Designing an antibody Fv against bacterial acylphosphatase

This site on acylphosphatase mixes exposed aromatic rings with several arginines and a few aspartates. A binder faces the problem of covering nonpolar surface while compensating the charged groups it takes out of water.

Target sequence: MVARHIIFSGTVQGVGFRFTAHRMAARHQLTGYVRNLSDGTVEMLAQGSAGDIEDCIRDIQQSLIGHIREIKTEEAPPNPRYADFRITF

Starting Fv: VH: QVQLVQSGAEVKKPGASVKVSCKASGYTFLEYTINWMRQAPGQGLEWMGWIAPVDDMETYADKFQGRVTFTLDTSISTAYMELSRLRSDDTAVYYCARDSYRGFALAYWGQGTLVTVSS VL: DVVMTQSPLSLPVTLGQPASISCRSSQSYPSSQRSRNLHWYLQKPGQSPQLLIYLVSKRASGVPDRFSGSGSGTDFTLKISRVEAEDVGVYYCMQAGLDPYTFGQGTKLEIK

Structure prediction before any mutation:
Amino acid sequence: MVARHIIFSGTVQGVGFRFTAHRMAARHQLTGYVRNLSDGTVEMLAQGSAGDIEDCIRDIQQSLIGHIREIKTEEAPPNPRYADFRITF
Amino acid sequence: QVQLVQSGAEVKKPGASVKVSCKASGYTFLEYTINWMRQAPGQGLEWMGWIAPVDDMETYADKFQGRVTFTLDTSISTAYMELSRLRSDDTAVYYCARDSYRGFALAYWGQGTLVTVSS
Amino acid sequence: DVVMTQSPLSLPVTLGQPASISCRSSQSYPSSQRSRNLHWYLQKPGQSPQLLIYLVSKRASGVPDRFSGSGSGTDFTLKISRVEAEDVGVYYCMQAGLDPYTFGQGTKLEIK
Repeated sequence: MVARHIIFSGTVQGVGFRFTAHRMAARHQLTGYVRNLSDGTVEMLAQGSAGDIEDCIRDIQQSLIGHIREIKTEEAPPNPRYADFRITF
Repeated sequence: QVQLVQSGAEVKKPGASVKVSCKASGYTFLEYTINWMRQAPGQGLEWMGWIAPVDDMETYADKFQGRVTFTLDTSISTAYMELSRLRSDDTAVYYCARDSYRGFALAYWGQGTLVTVSS
Repeated sequence: DVVMTQSPLSLPVTLGQPASISCRSSQSYPSSQRSRNLHWYLQKPGQSPQLLIYLVSKRASGVPDRFSGSGSGTDFTLKISRVEAEDVGVYYCMQAGLDPYTFGQGTKLEIK
């Protein structure tokens, strides 16, 4: 199990991004959260296998073609307090 | 405790419309989708689609596209399914169910609403 | 659309004996994780369906441990180790790994 902190930039707020991320994370059984940031980006913390996280990001990109300009990913320490994947605010 | 309570049985003529309600309680309505299914008499379950309160998103199974509309009233935590241009083969029990974060398993179901379409 | 095929469609069982229900998808999933979005429901006579097993093998709250699920890829199985009278009803598998969600035809379990 690994954790990754991901920032999505572009036309990513107000386009169903958080719901899309939530559904794709549920599909890949990831834990963590997704939320809008005040700078117009979307933050996602995803926990699972590295392959599942990568597949989830790819699914989000496919669903939101043309909206994402940049994806920044960093490794993060796993946090077992995230027992599911939630939209947070 | 999570509860989904549906509106009562309906009898309709072919060509009419029906609107079934599904009132949710016991959870934060904005956090979960409502899925709609139907079950014709003596038949299996058929998924019709879902609606999400977050970001105003919905999806309809292709079979129902153009005849079904899902709506919400978040002020009373209620989902609605409206099916138009009814045919006799639309006679079924209609169910709402809340999904979950766990692979879209449908953990909570309404009691069902029988819609009978007859001339 | 993914067609889920259940076998058998009718399952008469003697009380106290085991039962097994098969569910097979008509196509593979894009990933092993998506294949795990397979759930089982029980519809008791006159009732709404209720979630029994989720994510292939996890029991829903309140479900007795005599129920178990297994499988991978396109082939999944629900087992009841010792059938009780309250287990009567129609069992459905459902896949949610690909849109649209699809149910199997149902397996009617009856006591002989």

All structures and outcomes here are computed, so experiments might show different effects on binding. HC and LC mark the binder's heavy and light chains, and residues without a chain label belong to the target. Numbering is sequential along each chain. Each step is compared with the parent, the best design up to that point.

1. What does HC E31->Q do in CDR-H1? Prediction: The variant ties with the parent in silico and is not kept. The glutamate's salt bridge to R86 gives way to glutamine packing against R86 and I87, with a hydrogen bond to the I87 backbone. Along with shifts elsewhere, this appears to be an even trade.

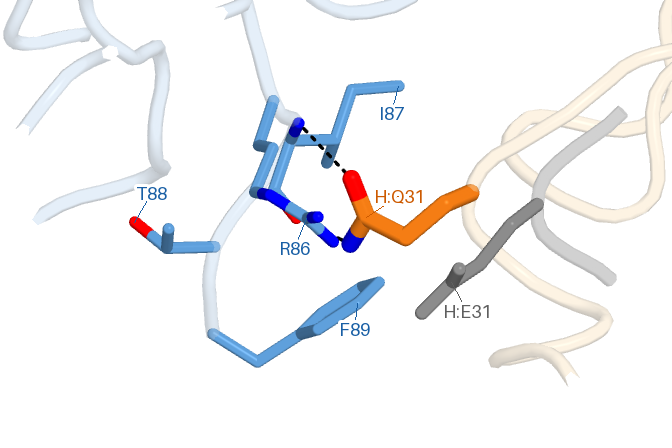
HC E31->Q near target R86 and I87, with the old side chain gray, the new one orange and target residues blue. Throughout, dashed lines are the polar contacts of just the one model drawn; some don't hold up in repeat predictions, and the text doesn't count them.

2. How does HC A52->K fare in CDR-H2? Prediction: It underperforms in silico, and the parent stays. The alanine rests against F19, while the lysine variant cannot be placed reliably. A long, charged side chain probably fits poorly against this ring.

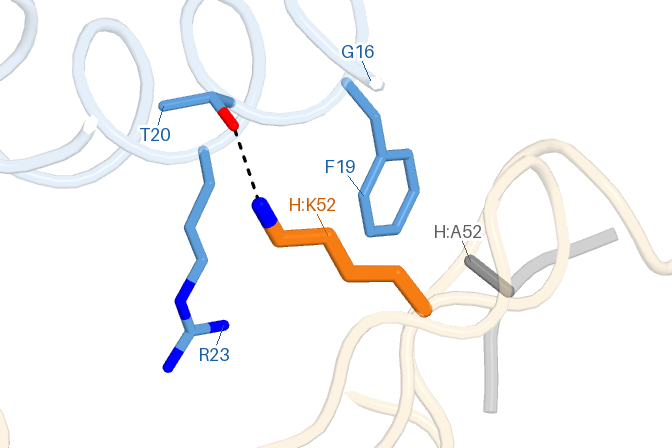
HC A52->K with target G16, F19, T20 and R23.

3. What follows from LC S31->R in CDR-L1? Prediction: Performance in silico is about level, so serine stays. It only grazes H28, which suggests there is little to lose here. The arginine variant's pose is uncertain, so no new contact can be assigned.

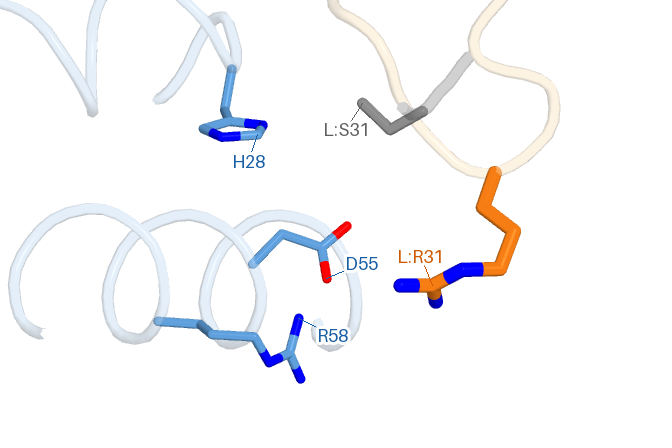
LC S31->R laid onto the parent's pose, near target H28, D55 and R58.

4. What is the effect of HC D55->L + HC F104->W? Prediction: The pair underperforms in silico and is dropped. In the parent, the CDR-H2 aspartate touches G16 and forms a salt bridge with R18, while the CDR-H3 phenylalanine lies against R23, A26 and R27. The variant has no dependable pose. Leucine cannot pair with a charge and tryptophan may crowd the helix, but the two effects cannot be separated.

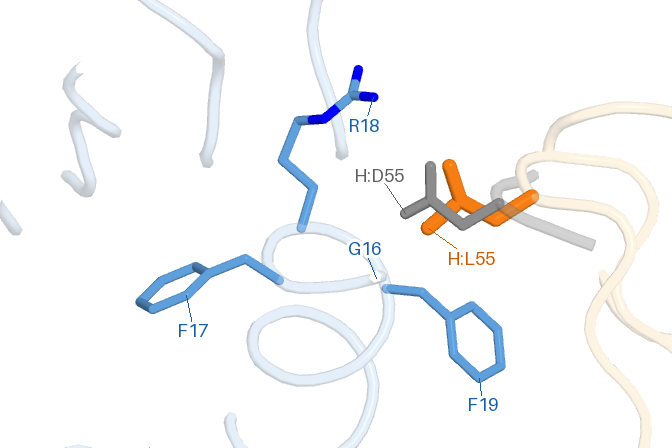
HC D55->L beside target G16, F17, R18 and F19.

5. What happens with HC Y101->G + LC R34->G? Prediction: This variant underperforms in silico, leaving the parent in place. The CDR-H3 tyrosine had packed against H22, and the CDR-L1 arginine had lain along R27 and formed a salt bridge with D59. The new arrangement is unresolved. Losing either side chain, or loosening the loops with glycine, could explain the result.

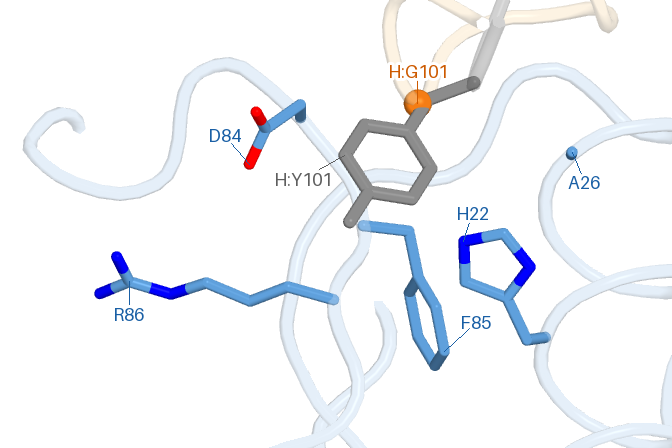
HC Y101->G with target H22, A26, D84, F85 and R86.

6. How does LC Y101->D fare in CDR-L3? Prediction: It outperforms the parent by a wide margin in silico and becomes the new parent. The tyrosine's hydrogen bond to R23 becomes a salt bridge. Elsewhere, HC V54 gains packing against I87, and LC R34 against D59. A compact carboxylate plausibly suits this position because it offers the arginine both hydrogen bond acceptors and an opposite charge.

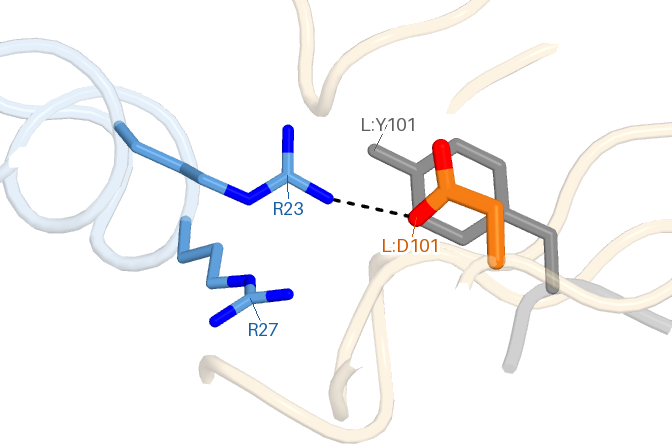
LC Y101->D with target R23 and R27.

7. What does HC A52->K do on this parent? Prediction: It underperforms heavily in silico and is discarded. The alanine again lies against F19, and the lysine variant again has no trustworthy pose. A loss on both backgrounds supports the idea that this spot has little tolerance for bulk or charge.

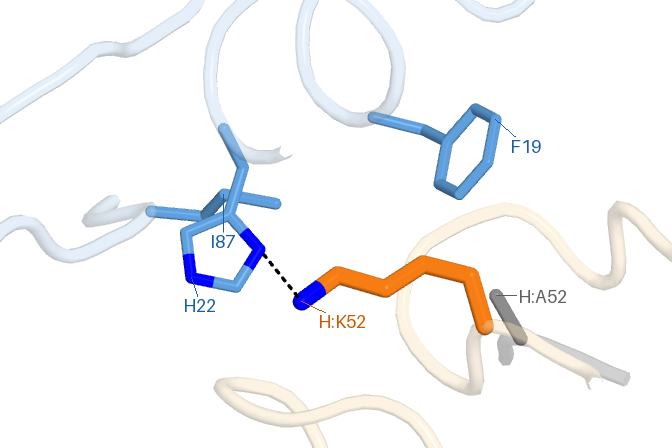
HC A52->K with target F19, H22 and I87.

8. What about HC A52->G? Prediction: Glycine underperforms in silico, so alanine stays. Without the methyl group, this position hardly reaches F19, although neighboring HC P53 now meets the ring. Taken with the lysine results, this suggests a small space that a methyl group fills well.

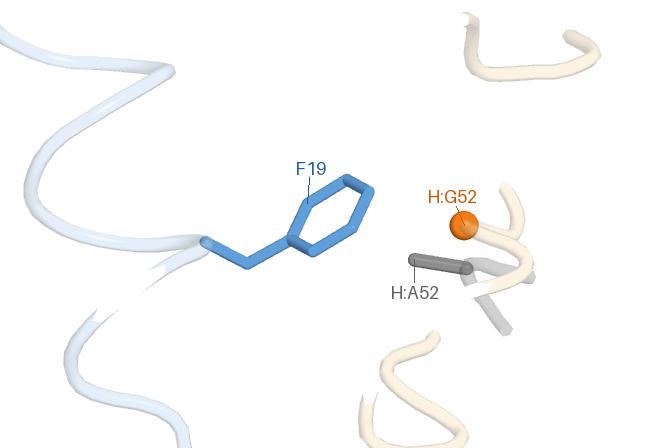
HC A52->G beside target F19.

9. What follows from LC N37->D in CDR-L1? Prediction: The variant greatly underperforms in silico and is not kept. The asparagine packs against R27 and hydrogen-bonds to its backbone, while the aspartate's contacts cannot be established. Aspartate has a similar shape but no side-chain donor, so it would probably fail to satisfy a backbone carbonyl, even with an arginine nearby.

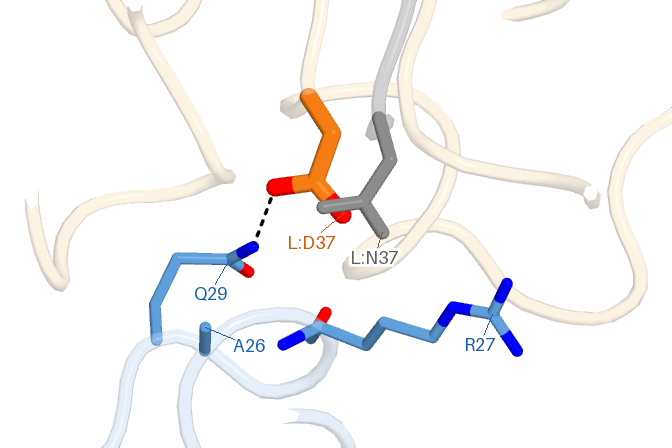
LC N37->D with target A26, R27 and Q29.

10. What is the effect of HC V54->I + LC N37->G? Prediction: Together they underperform by a large margin in silico, and the parent stands. The CDR-H2 valine had contacted R18 and I87, and the asparagine had held the R27 backbone. No reliable pose emerges. Losing the amide would fit step 9, but the larger isoleucine may also contribute.

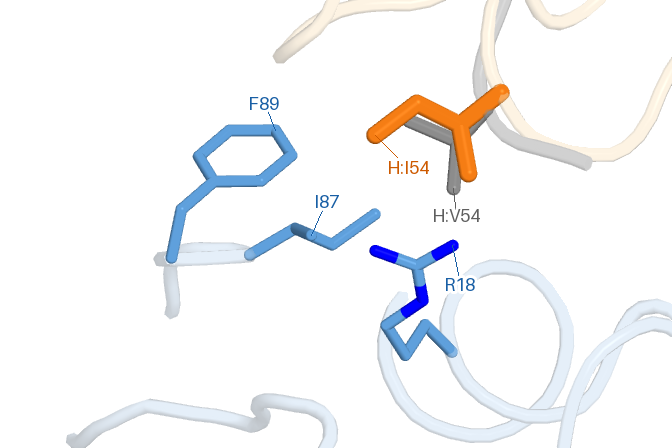
HC V54->I with target R18, I87 and F89.

11. How does LC R34->Y fare? Prediction: It underperforms sharply in silico, so arginine stays. Although close to the like charge of R27, the arginine packs against R27, H28 and D59 and forms a salt bridge with D59. The tyrosine variant's placement is uncertain. That bridge, which tyrosine cannot make, may be worth more than any relief from repulsion.

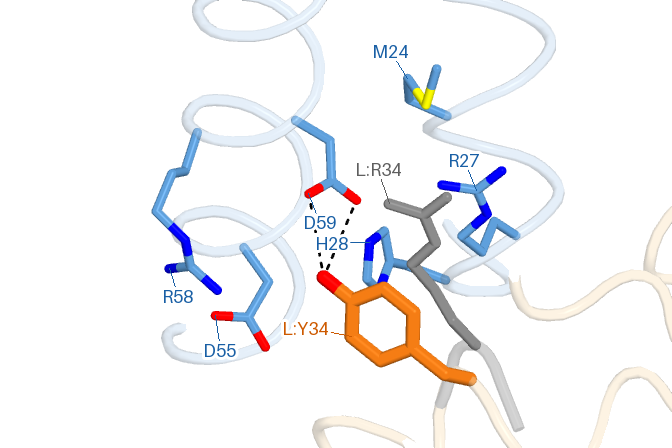
LC R34->Y with target R27, H28 and D59.

12. What does HC F104->E do? Prediction: The edit underperforms in silico and is set aside. Packing against R23, A26 and R27 is replaced by salt bridges to both arginines, but LC D101 loses its own bridge to R23. The glutamate may be competing with an acid already in place while giving up useful nonpolar cover.

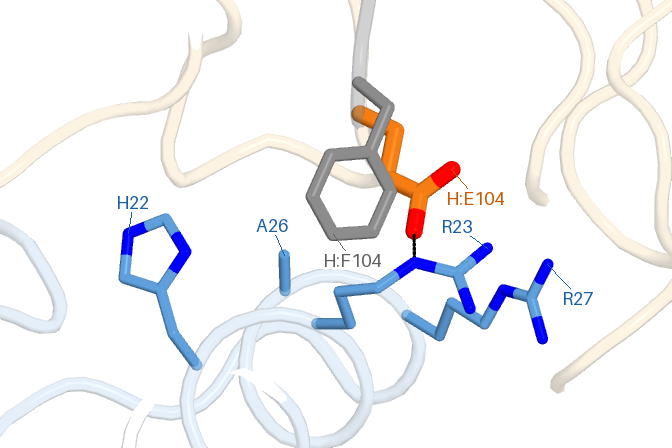
HC F104->E with target H22, R23, A26 and R27.

13. What happens with HC E31->Q + HC G103->A? Prediction: The pair outperforms the parent in silico, and both edits carry forward. The salt bridge to R86 and the CDR-H3 glycine's faint contact with A26 disappear, and neither new residue holds a steady contact. Elsewhere, HC Y101 gains packing against R86 and a hydrogen bond to the I87 backbone, HC R102 meets D84, and HC F104 leaves R27. The benefit may come from a shift in CDR-H3. Glutamine alone was neutral on an earlier parent, but neither edit is isolated here.

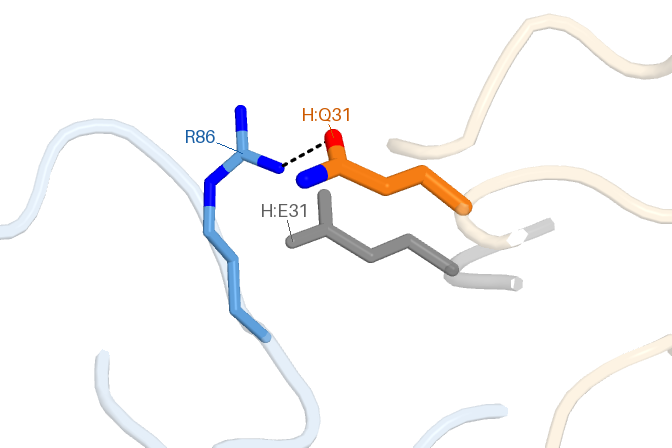
HC E31->Q beside target R86.

14. What follows from HC D55->N + HC Y101->F? Prediction: This variant strongly underperforms in silico and is dropped. The aspartate's salt bridge to R18 dwindles to a glancing contact. Phenylalanine keeps the tyrosine's packing against H22 and R86 but loses the hydrogen bond to the I87 backbone, and HC F104 parts from H22. Both edits roughly preserve shape, so the lost polar interactions are the likely cause, in unknown proportions.

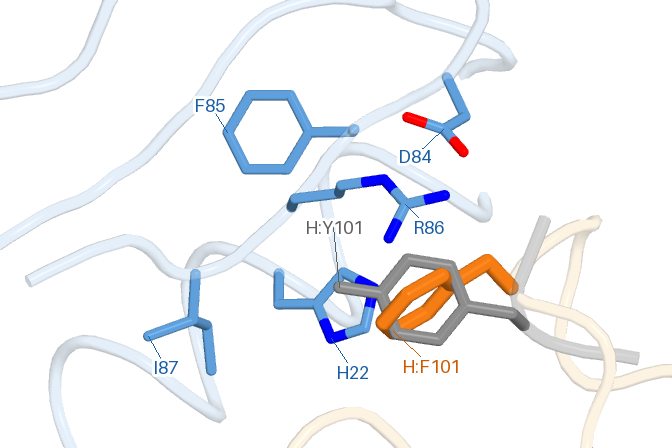
HC Y101->F with target H22, R86 and I87.

15. What is the effect of HC A103->G + HC F104->L? Prediction: The combination outperforms the parent in silico and is kept. Where alanine had no steady contact, the restored glycine makes a backbone-to-backbone hydrogen bond with A26. Leucine covers R23, A26 and R27, whereas phenylalanine covered F19, H22, R23 and A26. HC L30 gains contact with F89, and HC Q31 with H22 and R86, while HC Y101 releases H22, R86 and I87. The two smaller residues may let the loop settle against the helix, though neither can take the credit alone.

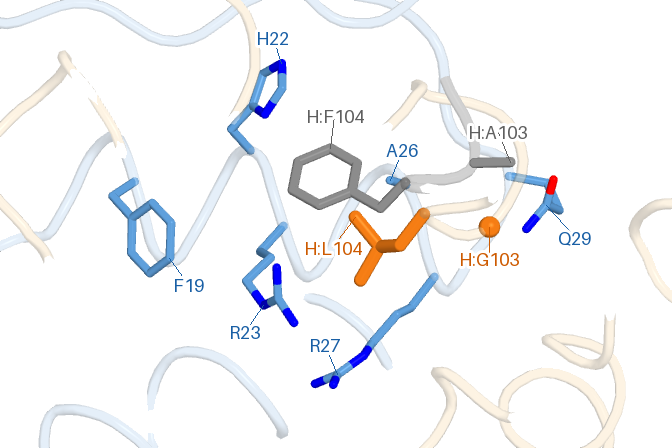
HC A103->G + HC F104->L with target F19, H22, R23, A26 and R27.

The best design overall comes from step 15 and carries HC E31->Q + HC F104->L + LC Y101->D. It far outperforms the start in silico, and its interface is modelled with confidence.

Final Fv: VH: QVQLVQSGAEVKKPGASVKVSCKASGYTFLQYTINWMRQAPGQGLEWMGWIAPVDDMETYADKFQGRVTFTLDTSISTAYMELSRLRSDDTAVYYCARDSYRGLALAYWGQGTLVTVSS VL: DVVMTQSPLSLPVTLGQPASISCRSSQSYPSSQRSRNLHWYLQKPGQSPQLLIYLVSKRASGVPDRFSGSGSGTDFTLKISRVEAEDVGVYYCMQAGLDPDTFGQGTKLEIK

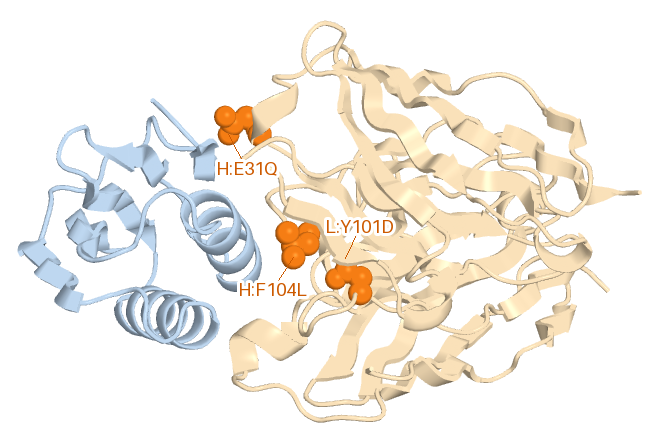
The whole final complex, with the target pale blue, the binder pale orange and side chains that differ from the start as orange spheres.

For this target, the predictions favor well-placed charge partners: acids at LC D99 and LC D101 for the R23 and R27 patch, an acid at HC D55 for R18, and a base at LC R34 for D59. They also favor a neutral amide at LC N37 for the R27 backbone, and a medium-sized nonpolar side chain at HC 104, paired with glycine at HC 103, against the helix. F19 is best met by alanine at HC 52 among the residues tried, surrounded by HC W50, HC V54 and HC M57. The support for LC D99, HC W50 and HC M57 comes from modelled contacts alone, and HC V54 and HC D55 were changed only alongside other edits.

The predictions argue against lysine or glycine at HC 52, and against removing the partners of R18 and D59. They also caution against adding acids simply because arginines are near, especially where an acid would replace a hydrogen bond donor, as at LC 37, or nonpolar packing, as at HC 104.